# Fitting a helical minibinder to a winged helix protein

A binding site made largely of hydrocarbon poses a problem of fit. Burying nonpolar surface is favorable, but the side chains must meet without crowding, and any polar group that loses its water needs a new partner. The target here, a winged helix DNA-binding domain-containing protein, presents such a site: helices rich in leucine and alanine, with polar residues scattered among them and in the adjoining loops.

Target sequence: MTHPRHALDGLIHAPVRLSVMALLAAAETAESRFLRDTVEIGGSLLSRHIDTLEKAGHVRVEKGFVGKRSRTWLPLTDSGRAAFQDYTSALRRITGADLASGRDPGRPPPPGDPSRPPATRA

Starting minibinder, 67 residues: SELEEEASSILRFIEKLFEFAEARRALFASGGVNEEEARRNGERALREFRAAHKAFVSFLERKRRRQ

Predicted structure:
């Protein structure tokens, strides 16, 4: 079941898509405008990367309105969250990060889990 | 090794991004209390994230030129 040739998922191992996936993992969902401004890329280029992630099942596209303006929201799917976690695990293995007592340094926080209680100490 | 350095750079980039997201969440959760300090922290975290992203892109550009 192992895919060693894909230890670093090529859909995520790209500058723009990594930023998108990481931002969505940290924020649960984000408006496409926020992503565009934060990563400082053009809307067409962002849209192409989002299409790639959506076709892979990592992101969903949800449209809504704020007042009269159409807004686009990009929640991370459960599959996308898992793929991002696998990606960061692979990075830690490459750097030699200790899985025992050294699992804390630089470890990204887990994504929000809607089926679990919120973090208690934040 | 180059692979190990790349992976470390990416982890630092992700860490800075999570710091930015946390700072942004704190700004919205403050309800206006300490909003100026929370905004300054968010702007600092955004700048650090953008610097880390630029370093990661530059690393990939150098690797592509070398092969």
């Amino acid at each position: 079941m192992t895919h060693p040739r894909h230890a670093l998922d090529g859909l995520i191992h790209a500058p723009v898509r990594l930023s998108v996936m990481a931002l969505l993992a940290a924020a649960e969902t984000a408006e496409s405008r926020f992503l565009r401004d934060t990563v400082e890329i053009g809307g067409s280029l962002l849209s192409r990367h989002i299409d790639t992630l959506e076709k892979a099942g990592h992101v969903r596209v949800e449209k809504g309105f704020v007042g009269k303006r159409s807004r686009t929201w990009l929640p991370l799917t459960d599959s996308g969250r898992a793929a991002f976690q696998d990606y960061t695990s692979a990075l830690r293995r490459i750097t030699g990060a200790d899985l025992a007592s050294g699992r804390d340094p630089g470890r990204p926080p887990p994504p929000g889990d809607p089926s679990r209680p919120p973090a208690t100490r934040a | 090794s180059e692979l190990e350095e790349e992976a470390s750079s990416i982890l630092r980039f992700i860490e800075k991004l999570f710091e930015f997201a946390e700072a942004r969440r704190a700004l919205f959760a403050s309800g206006g209390v300490n909003e100026e300090e929370a905004r300054r922290n968010g702007e600092r975290a955004l700048r650090e994230f953008r610097a880390a992203h630029k370093a990661f892109v530059s690393f990939l550009e150098r690797k592509r030129r070398r092969q």

Every structure and outcome described here is a computed view of the interface, and none is a laboratory measurement.

The binder's first helix runs from target Ile94 and Leu91, past Leu18 and Ala22, to Ala26 and Phe34. Its second helix covers target Pro15 and Thr38. Each variant is made from the best design so far, called the template, and is compared with it.

## The flank of the first helix

With Phe18Tyr, the binder's predicted affinity for the target is about maintained. Binder Phe18 rests against target Ala26, and tyrosine keeps this contact while also reaching target Arg107. Elsewhere, binder Leu3 meets target Arg5. The added hydroxyl seems to be accommodated without benefit, and the template keeps phenylalanine.

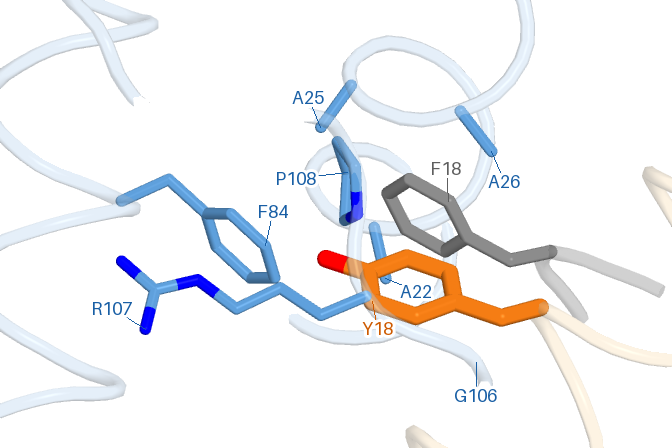
Phe18Tyr near target Ala26 and Arg107, with the old side chain in gray, the new one in orange and target residues in blue. Throughout, dashed lines are the polar contacts of just the one model drawn; some don't hold up in repeat predictions, and the text doesn't count them.

Against the template, the pair Leu11Tyr and Phe49Leu likely ties on binding. Binder residue 11 stays on target Leu91 but exchanges Arg92 for Leu99, while the smaller residue 49 only grazes target Thr38. Binder Ile10 gains target Leu18, and binder Ala7, Phe13 and Leu17 lose some packing. Gains and losses may cancel, and neither substitution is retained.

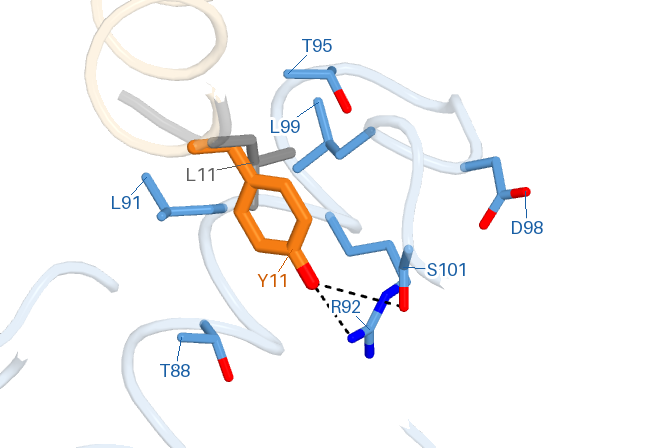
Leu11Tyr among target Leu91, Arg92 and Leu99.

There is reason to expect that Phe18Leu makes binding neither stronger nor weaker. Leucine lies against target Ala26 as the ring does, which suggests that covering this methyl group does not require an aromatic side chain in the present template. The starting design stands.

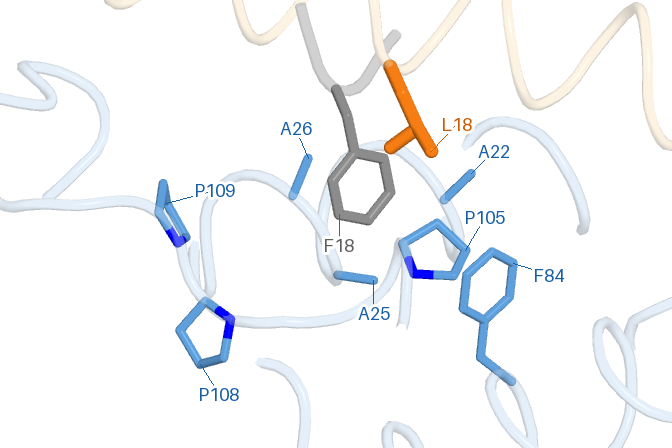
Phe18Leu beside target Ala22, Ala25, Ala26 and Phe84.

## The two ends of the first helix's contact surface

Predicted affinity decreases when Leu3Val and Glu6Pro are made together. In the template, binder Leu3 touches target Ile94, and binder Glu6 hydrogen-bonds to target His13. The variant cannot be placed reliably on the target, so its contacts are unknown. Proline lacks the amide hydrogen used in helical hydrogen bonding, and valine is a poorer helix former than leucine, so either could unsettle this end. Both are discarded.

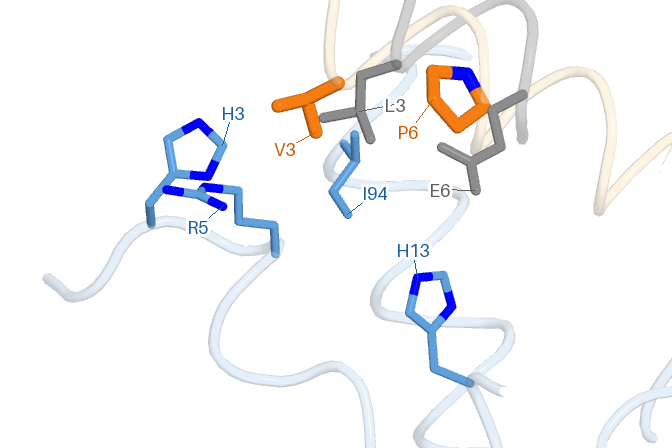
Leu3Val and Glu6Pro with target Arg5, His13 and Ile94.

Ala21Ile likely wins on binding against the template. Binder Ala21 scarcely reaches target Ala26, whereas isoleucine settles against Ala26, Ala27 and Phe34. The larger nonpolar group appears to fill space that a methyl leaves empty. The advantage survives some rearrangement: binder Ile10 trades target Tyr87 for Leu18, binder Leu17 and Phe20 lose target Ser19 and Leu23 respectively, and binder Lys63 approaches the like charge of target Arg5. Ile21 enters the template.

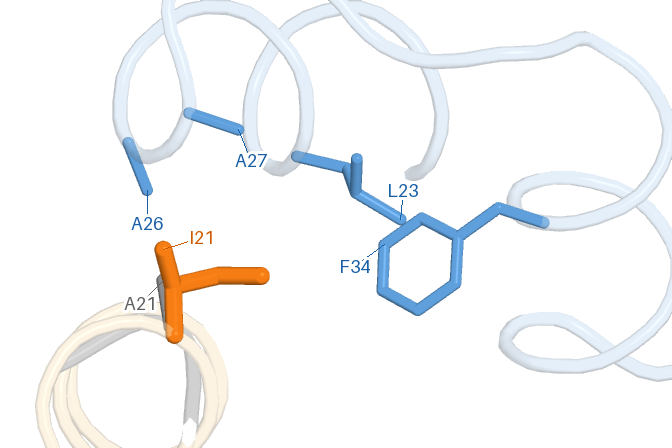
Ala21Ile with target Leu23, Ala26, Ala27 and Phe34.

Glu6Arg combined with Ile14Lys is expected to make binding much weaker. The template's Glu6 hydrogen-bonds to target His13 and its Ile14 contacts target Phe84, but no dependable arrangement emerges for the variant. Lysine would bring a charge into nonpolar surroundings, where shedding water is costly, and arginine would replace a hydrogen-bond acceptor with a donor. Either could account for the loss, and neither is kept.

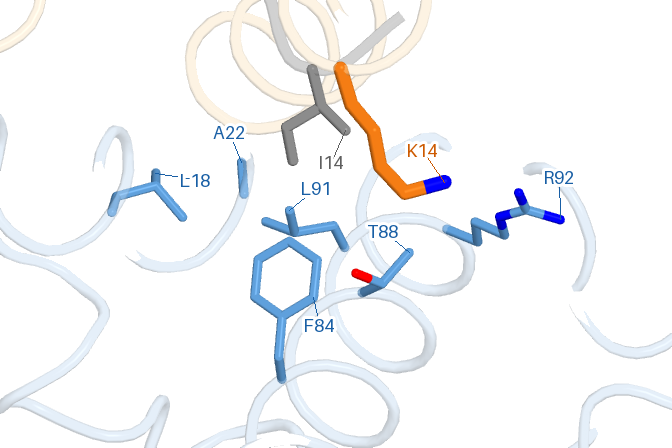
Ile14Lys amid target Leu18, Phe84 and Leu91.

Following Leu3Glu and Arg24Leu, modelled affinity falls sharply. In the template, binder Leu3 lies against target Arg5 and Ile94, and binder Arg24 against target Phe34. The variant's position on the target is too uncertain to describe. One substitution puts a charge beside a nonpolar residue, and the other removes a cation that could interact favorably with an aromatic ring. This pair cannot separate the effects, and the template is unchanged.

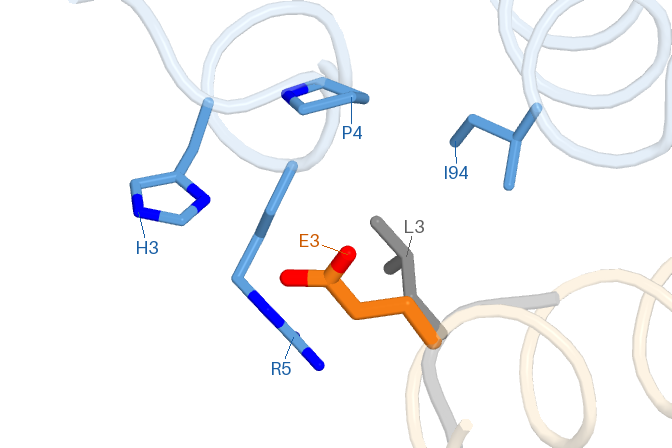
Leu3Glu near target Arg5 and Ile94, with the variant laid onto the template's pose.

Leu3Glu paired with Phe18Lys likely ties with the template on binding. Binder Glu3 makes only glancing contact with target Arg5 and Ile94. Binder Lys18 just brushes target Ala26, where phenylalanine covers Ala25, Ala26 and Phe84. Binder Lys63 is no longer near target Arg5, which may offset the lost packing. Neither substitution is adopted, but the tolerance of Glu3 here points to Arg24Leu as the likelier cause of the preceding loss, without proving it.

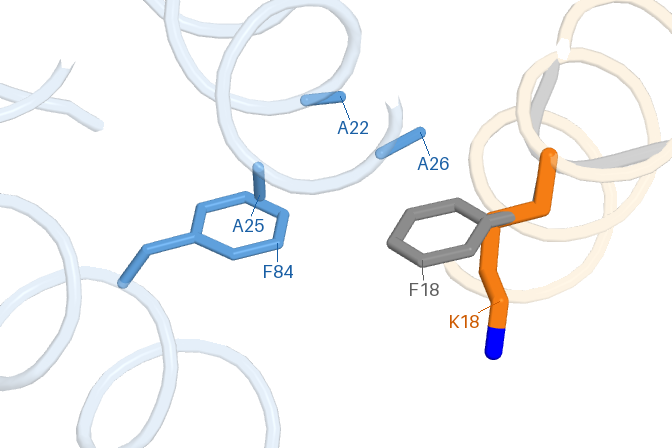
Phe18Lys beside target Ala25, Ala26 and Phe84.

There is reason to expect that Glu6Tyr weakens binding. Tyrosine still hydrogen-bonds to target His13 and also packs against it, while binder Ile10 loses target Leu18. These contacts do not clearly explain the result, although glutamate's charge may suit the histidine better than a neutral ring does. Glu6 stays.

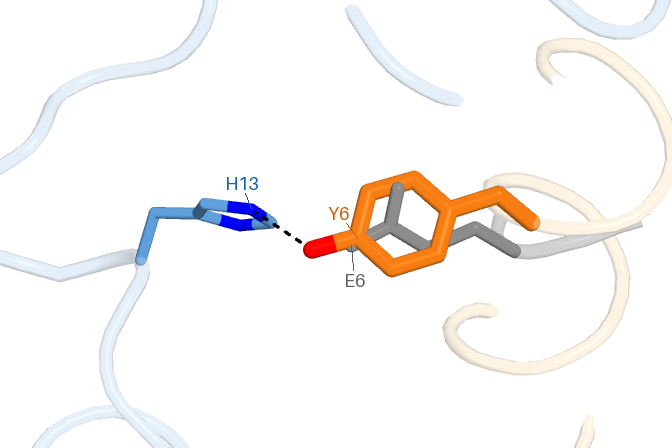
Glu6Tyr at target His13, with the old binder laid onto the new pose.

## The central face of the first helix and its borders

With Ile10Ala, predicted affinity increases over that of the template. Binder Ile10 touches target Leu18 and Leu91, and alanine keeps only Leu91. Its neighbors readjust: binder Ile14, Leu17 and Phe18 gain target Leu18, Ser19 and Ala22, respectively. Meanwhile binder Phe18 leaves target Ala25, binder Ile21 leaves target Ala27, and binder His53 loses its hydrogen bond to target Ser19. A plausible reading is that less bulk at position 10 lets the middle of the helix seat better. Ala10 is carried forward.

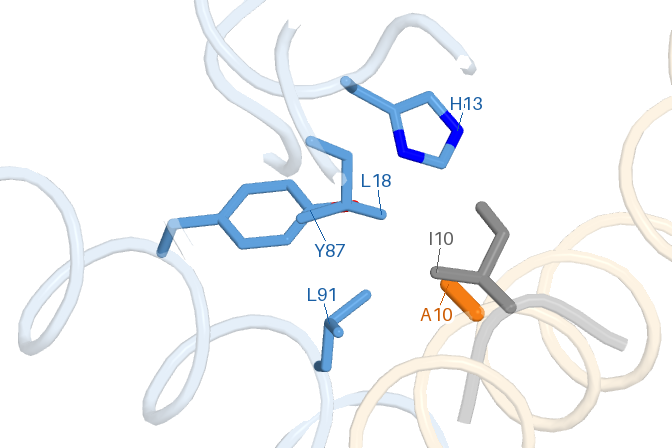
Ile10Ala among target His13, Leu18, Tyr87 and Leu91.

Against this template, Phe18Leu likely loses on binding. Binder Phe18 now contacts target Ala22, Ala26 and Phe84, and leucine gives these up for target Pro105. The same substitution is neutral in the starting design, where the ring rests only on target Ala26, so its cost appears to depend on the surrounding packing. Phe18 remains.

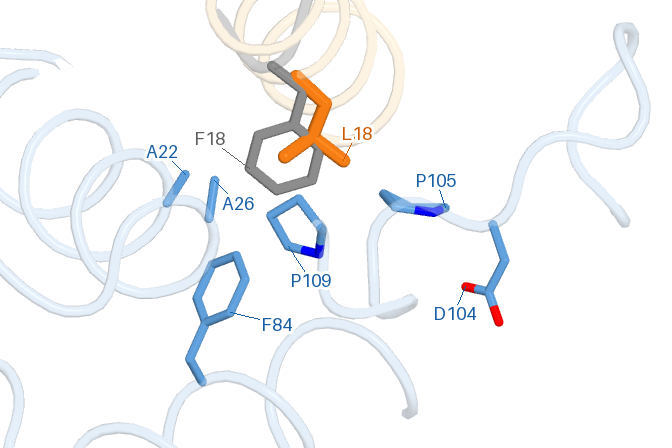
Phe18Leu with target Ala22, Ala26, Phe84 and Pro105.

Phe20Leu is expected to make binding weaker. Binder Phe20 spans target Phe34 and Thr38, but leucine reaches only Thr38. In addition, binder Ile21 comes away from target Ala26 and Phe34, and binder Arg50 loses its hydrogen bond to the backbone of target Asp37. The contact between aromatic rings may steady this whole region, and the template retains it.

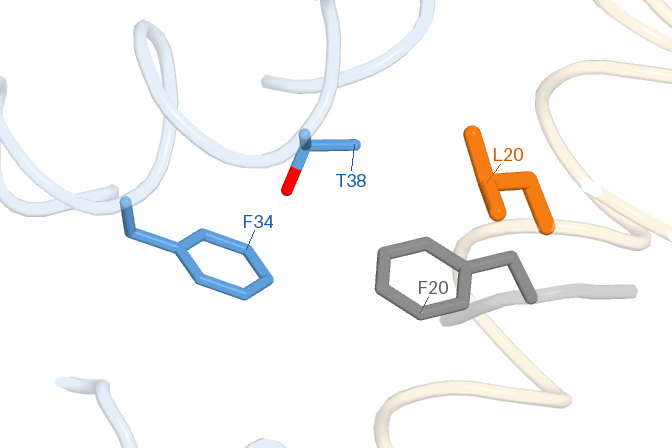
Phe20Leu next to target Phe34 and Thr38.

Computed affinity drops steeply with Leu11His and Arg25Ile. Binder Leu11 sits among target Leu91, Arg92 and Thr95, whereas histidine meets Ala97 and Leu99 and hydrogen-bonds to the backbone of Asp98. Binder residue 25 moves from target Pro111 and Gly112 to Pro110. Binder Ala7 also loses target Leu91, while binder Ile14 gains target Leu99. Poorer burial of target Leu91 is a reasonable explanation, but neither substitution is tested alone. Both are set aside.

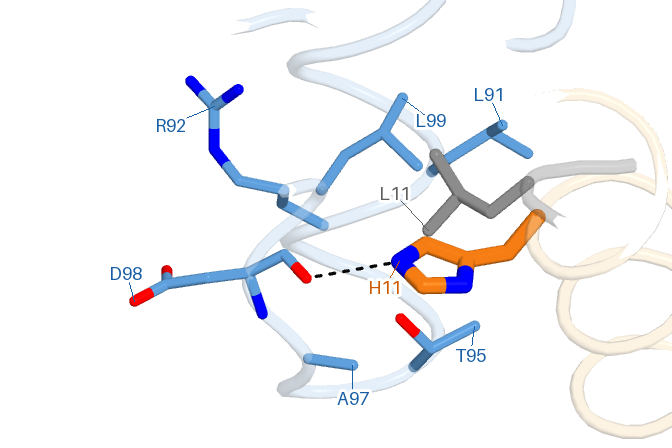
Leu11His with target Leu91, Arg92, Thr95, Ala97, Asp98 and Leu99.

## Around target Leu18 and Ser19

Phe13Tyr likely loses to the template on binding. The ring keeps its contacts with target Leu18 and Ser19 and adds a hydrogen bond to Ser19, and binder Phe18 picks up target Pro105. The contacts alone do not account for the loss. The hydroxyl may crowd the site, or its new bond may fail to repay the cost of leaving water. Tyrosine is not adopted.

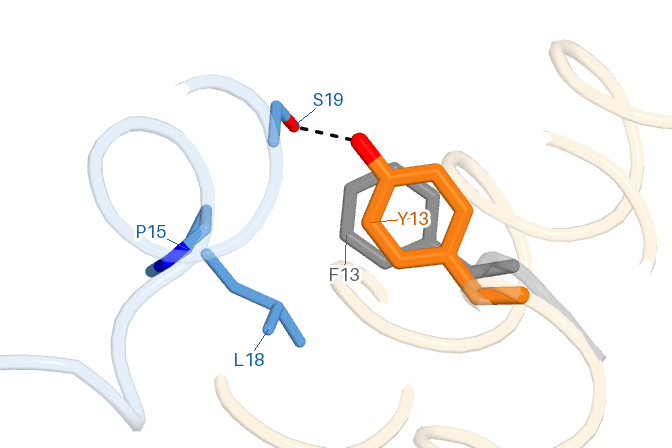
Phe13Tyr beside target Pro15, Leu18 and Ser19.

There is reason to expect that Ala10Trp makes binding far weaker. Binder Ala10 touches target Leu91, but the indole lies against target His13, Ala14 and Pro15, and the binder shifts. Binder Glu4, Glu6 and Ile14 lose their packing with target Ile94, His13 and Ala22, respectively. Together with Ile10Ala, this suggests that position 10 has little room when the helix is well seated. Alanine stays.

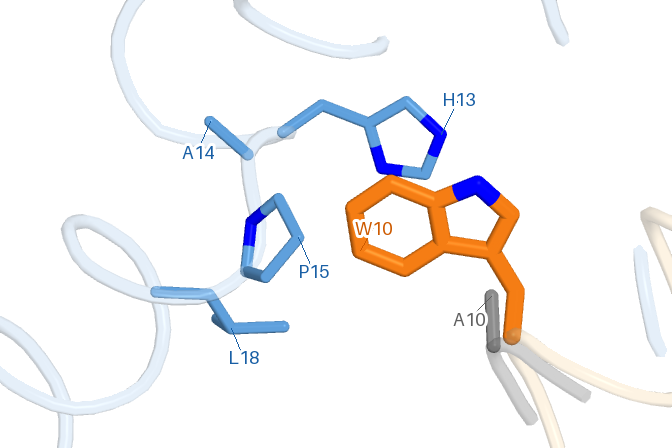
Ala10Trp near target His13, Ala14 and Pro15, with the old binder laid onto the new pose.

Predicted affinity rises following Leu17Ala. Binder Leu17 contacts target Ser19, Ala22 and Leu23, and alanine retains only Ala22. Binder Ile14 and Phe18 release target Ala22, but binder Phe18, Phe20 and Ile21 gain target Ala25, Leu23 and Ala27, respectively. As at position 10, a small side chain that favors helix formation may let the larger ones nearby fit better. Ala17 joins the template.

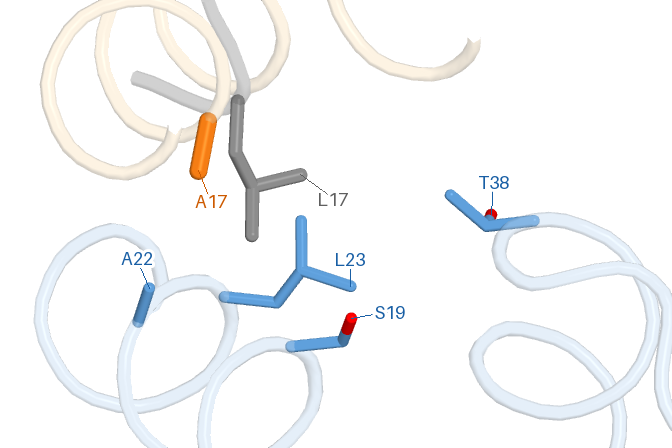
Leu17Ala facing target Ser19, Ala22 and Leu23.

Against the template, Phe13Val with Phe28Ala likely wins on binding. Valine preserves the contacts with target Leu18 and Ser19 in a smaller volume, while binder residue 28 has no persistent target contact in either form. On the second helix, binder Phe49 gains target Ser19, and binder His53 gains target Pro15 and Val39, although binder Phe20 loses target Leu23. Less bulk at position 13 may let that helix approach, but an indirect effect of Phe28Ala cannot be excluded. Both are kept.

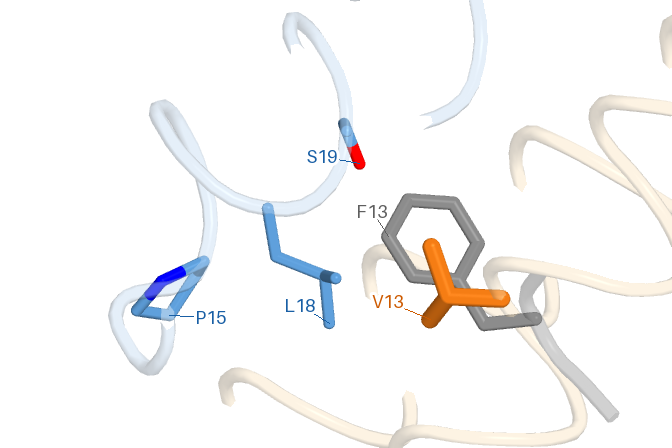
Phe13Val beside target Pro15, Leu18 and Ser19.

## The whole interface

Sequence of the best design: SELEEEASSALRVIEKAFEFIEARRALAASGGVNEEEARRNGERALREFRAAHKAFVSFLERKRRRQ

This design carries Ile10Ala, Phe13Val, Leu17Ala, Ala21Ile and Phe28Ala. It is predicted to bind far better than the starting design, and its interface is modelled with confidence.

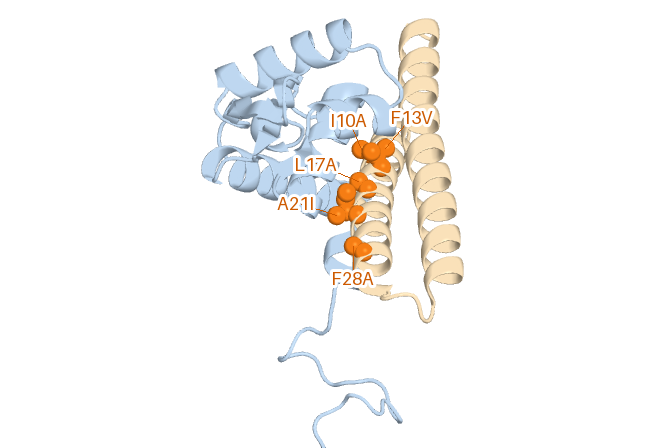
The final complex, with the target in pale blue, the binder in pale orange and side chains that differ from the start as orange spheres.

The predictions favor a nonpolar stripe along the first helix, with each side chain sized to its place. Binder Leu11 and Ile14 cover the region of target Leu91 and Phe84, and binder Phe20 and Ile21 supply aromatic and branched bulk at target Phe34. Alanine is preferred at binder positions 10 and 17, and valine suits position 13, at least alongside Ala28. Binder position 18 is permissive in the earlier templates but favors phenylalanine over leucine once Ala10 is present.

Polar groups complete the modelled interface. Binder Glu6 hydrogen-bonds to target His13, binder Arg24 lies on target Phe34, and binder Arg25 bonds to the backbone of target Ala26. On the second helix, binder His53 bonds to target Ser19, binder Arg50 bonds to the backbone of target Asp37 and Thr38, and binder Arg50 and Lys54 form salt bridges with target Glu40. Binder Phe56, Val57 and Leu60 surround target Pro15. These second-helix positions are never varied, so their importance is inferred from structure alone.

The predictions disfavor a bulky residue at binder position 10, tyrosine at 6 or 13, and leucine in place of the ring at 20. With less certainty, because the evidence comes from paired substitutions, they also argue against proline in the first helix, histidine at 11, lysine at 14 and the removal of Arg24.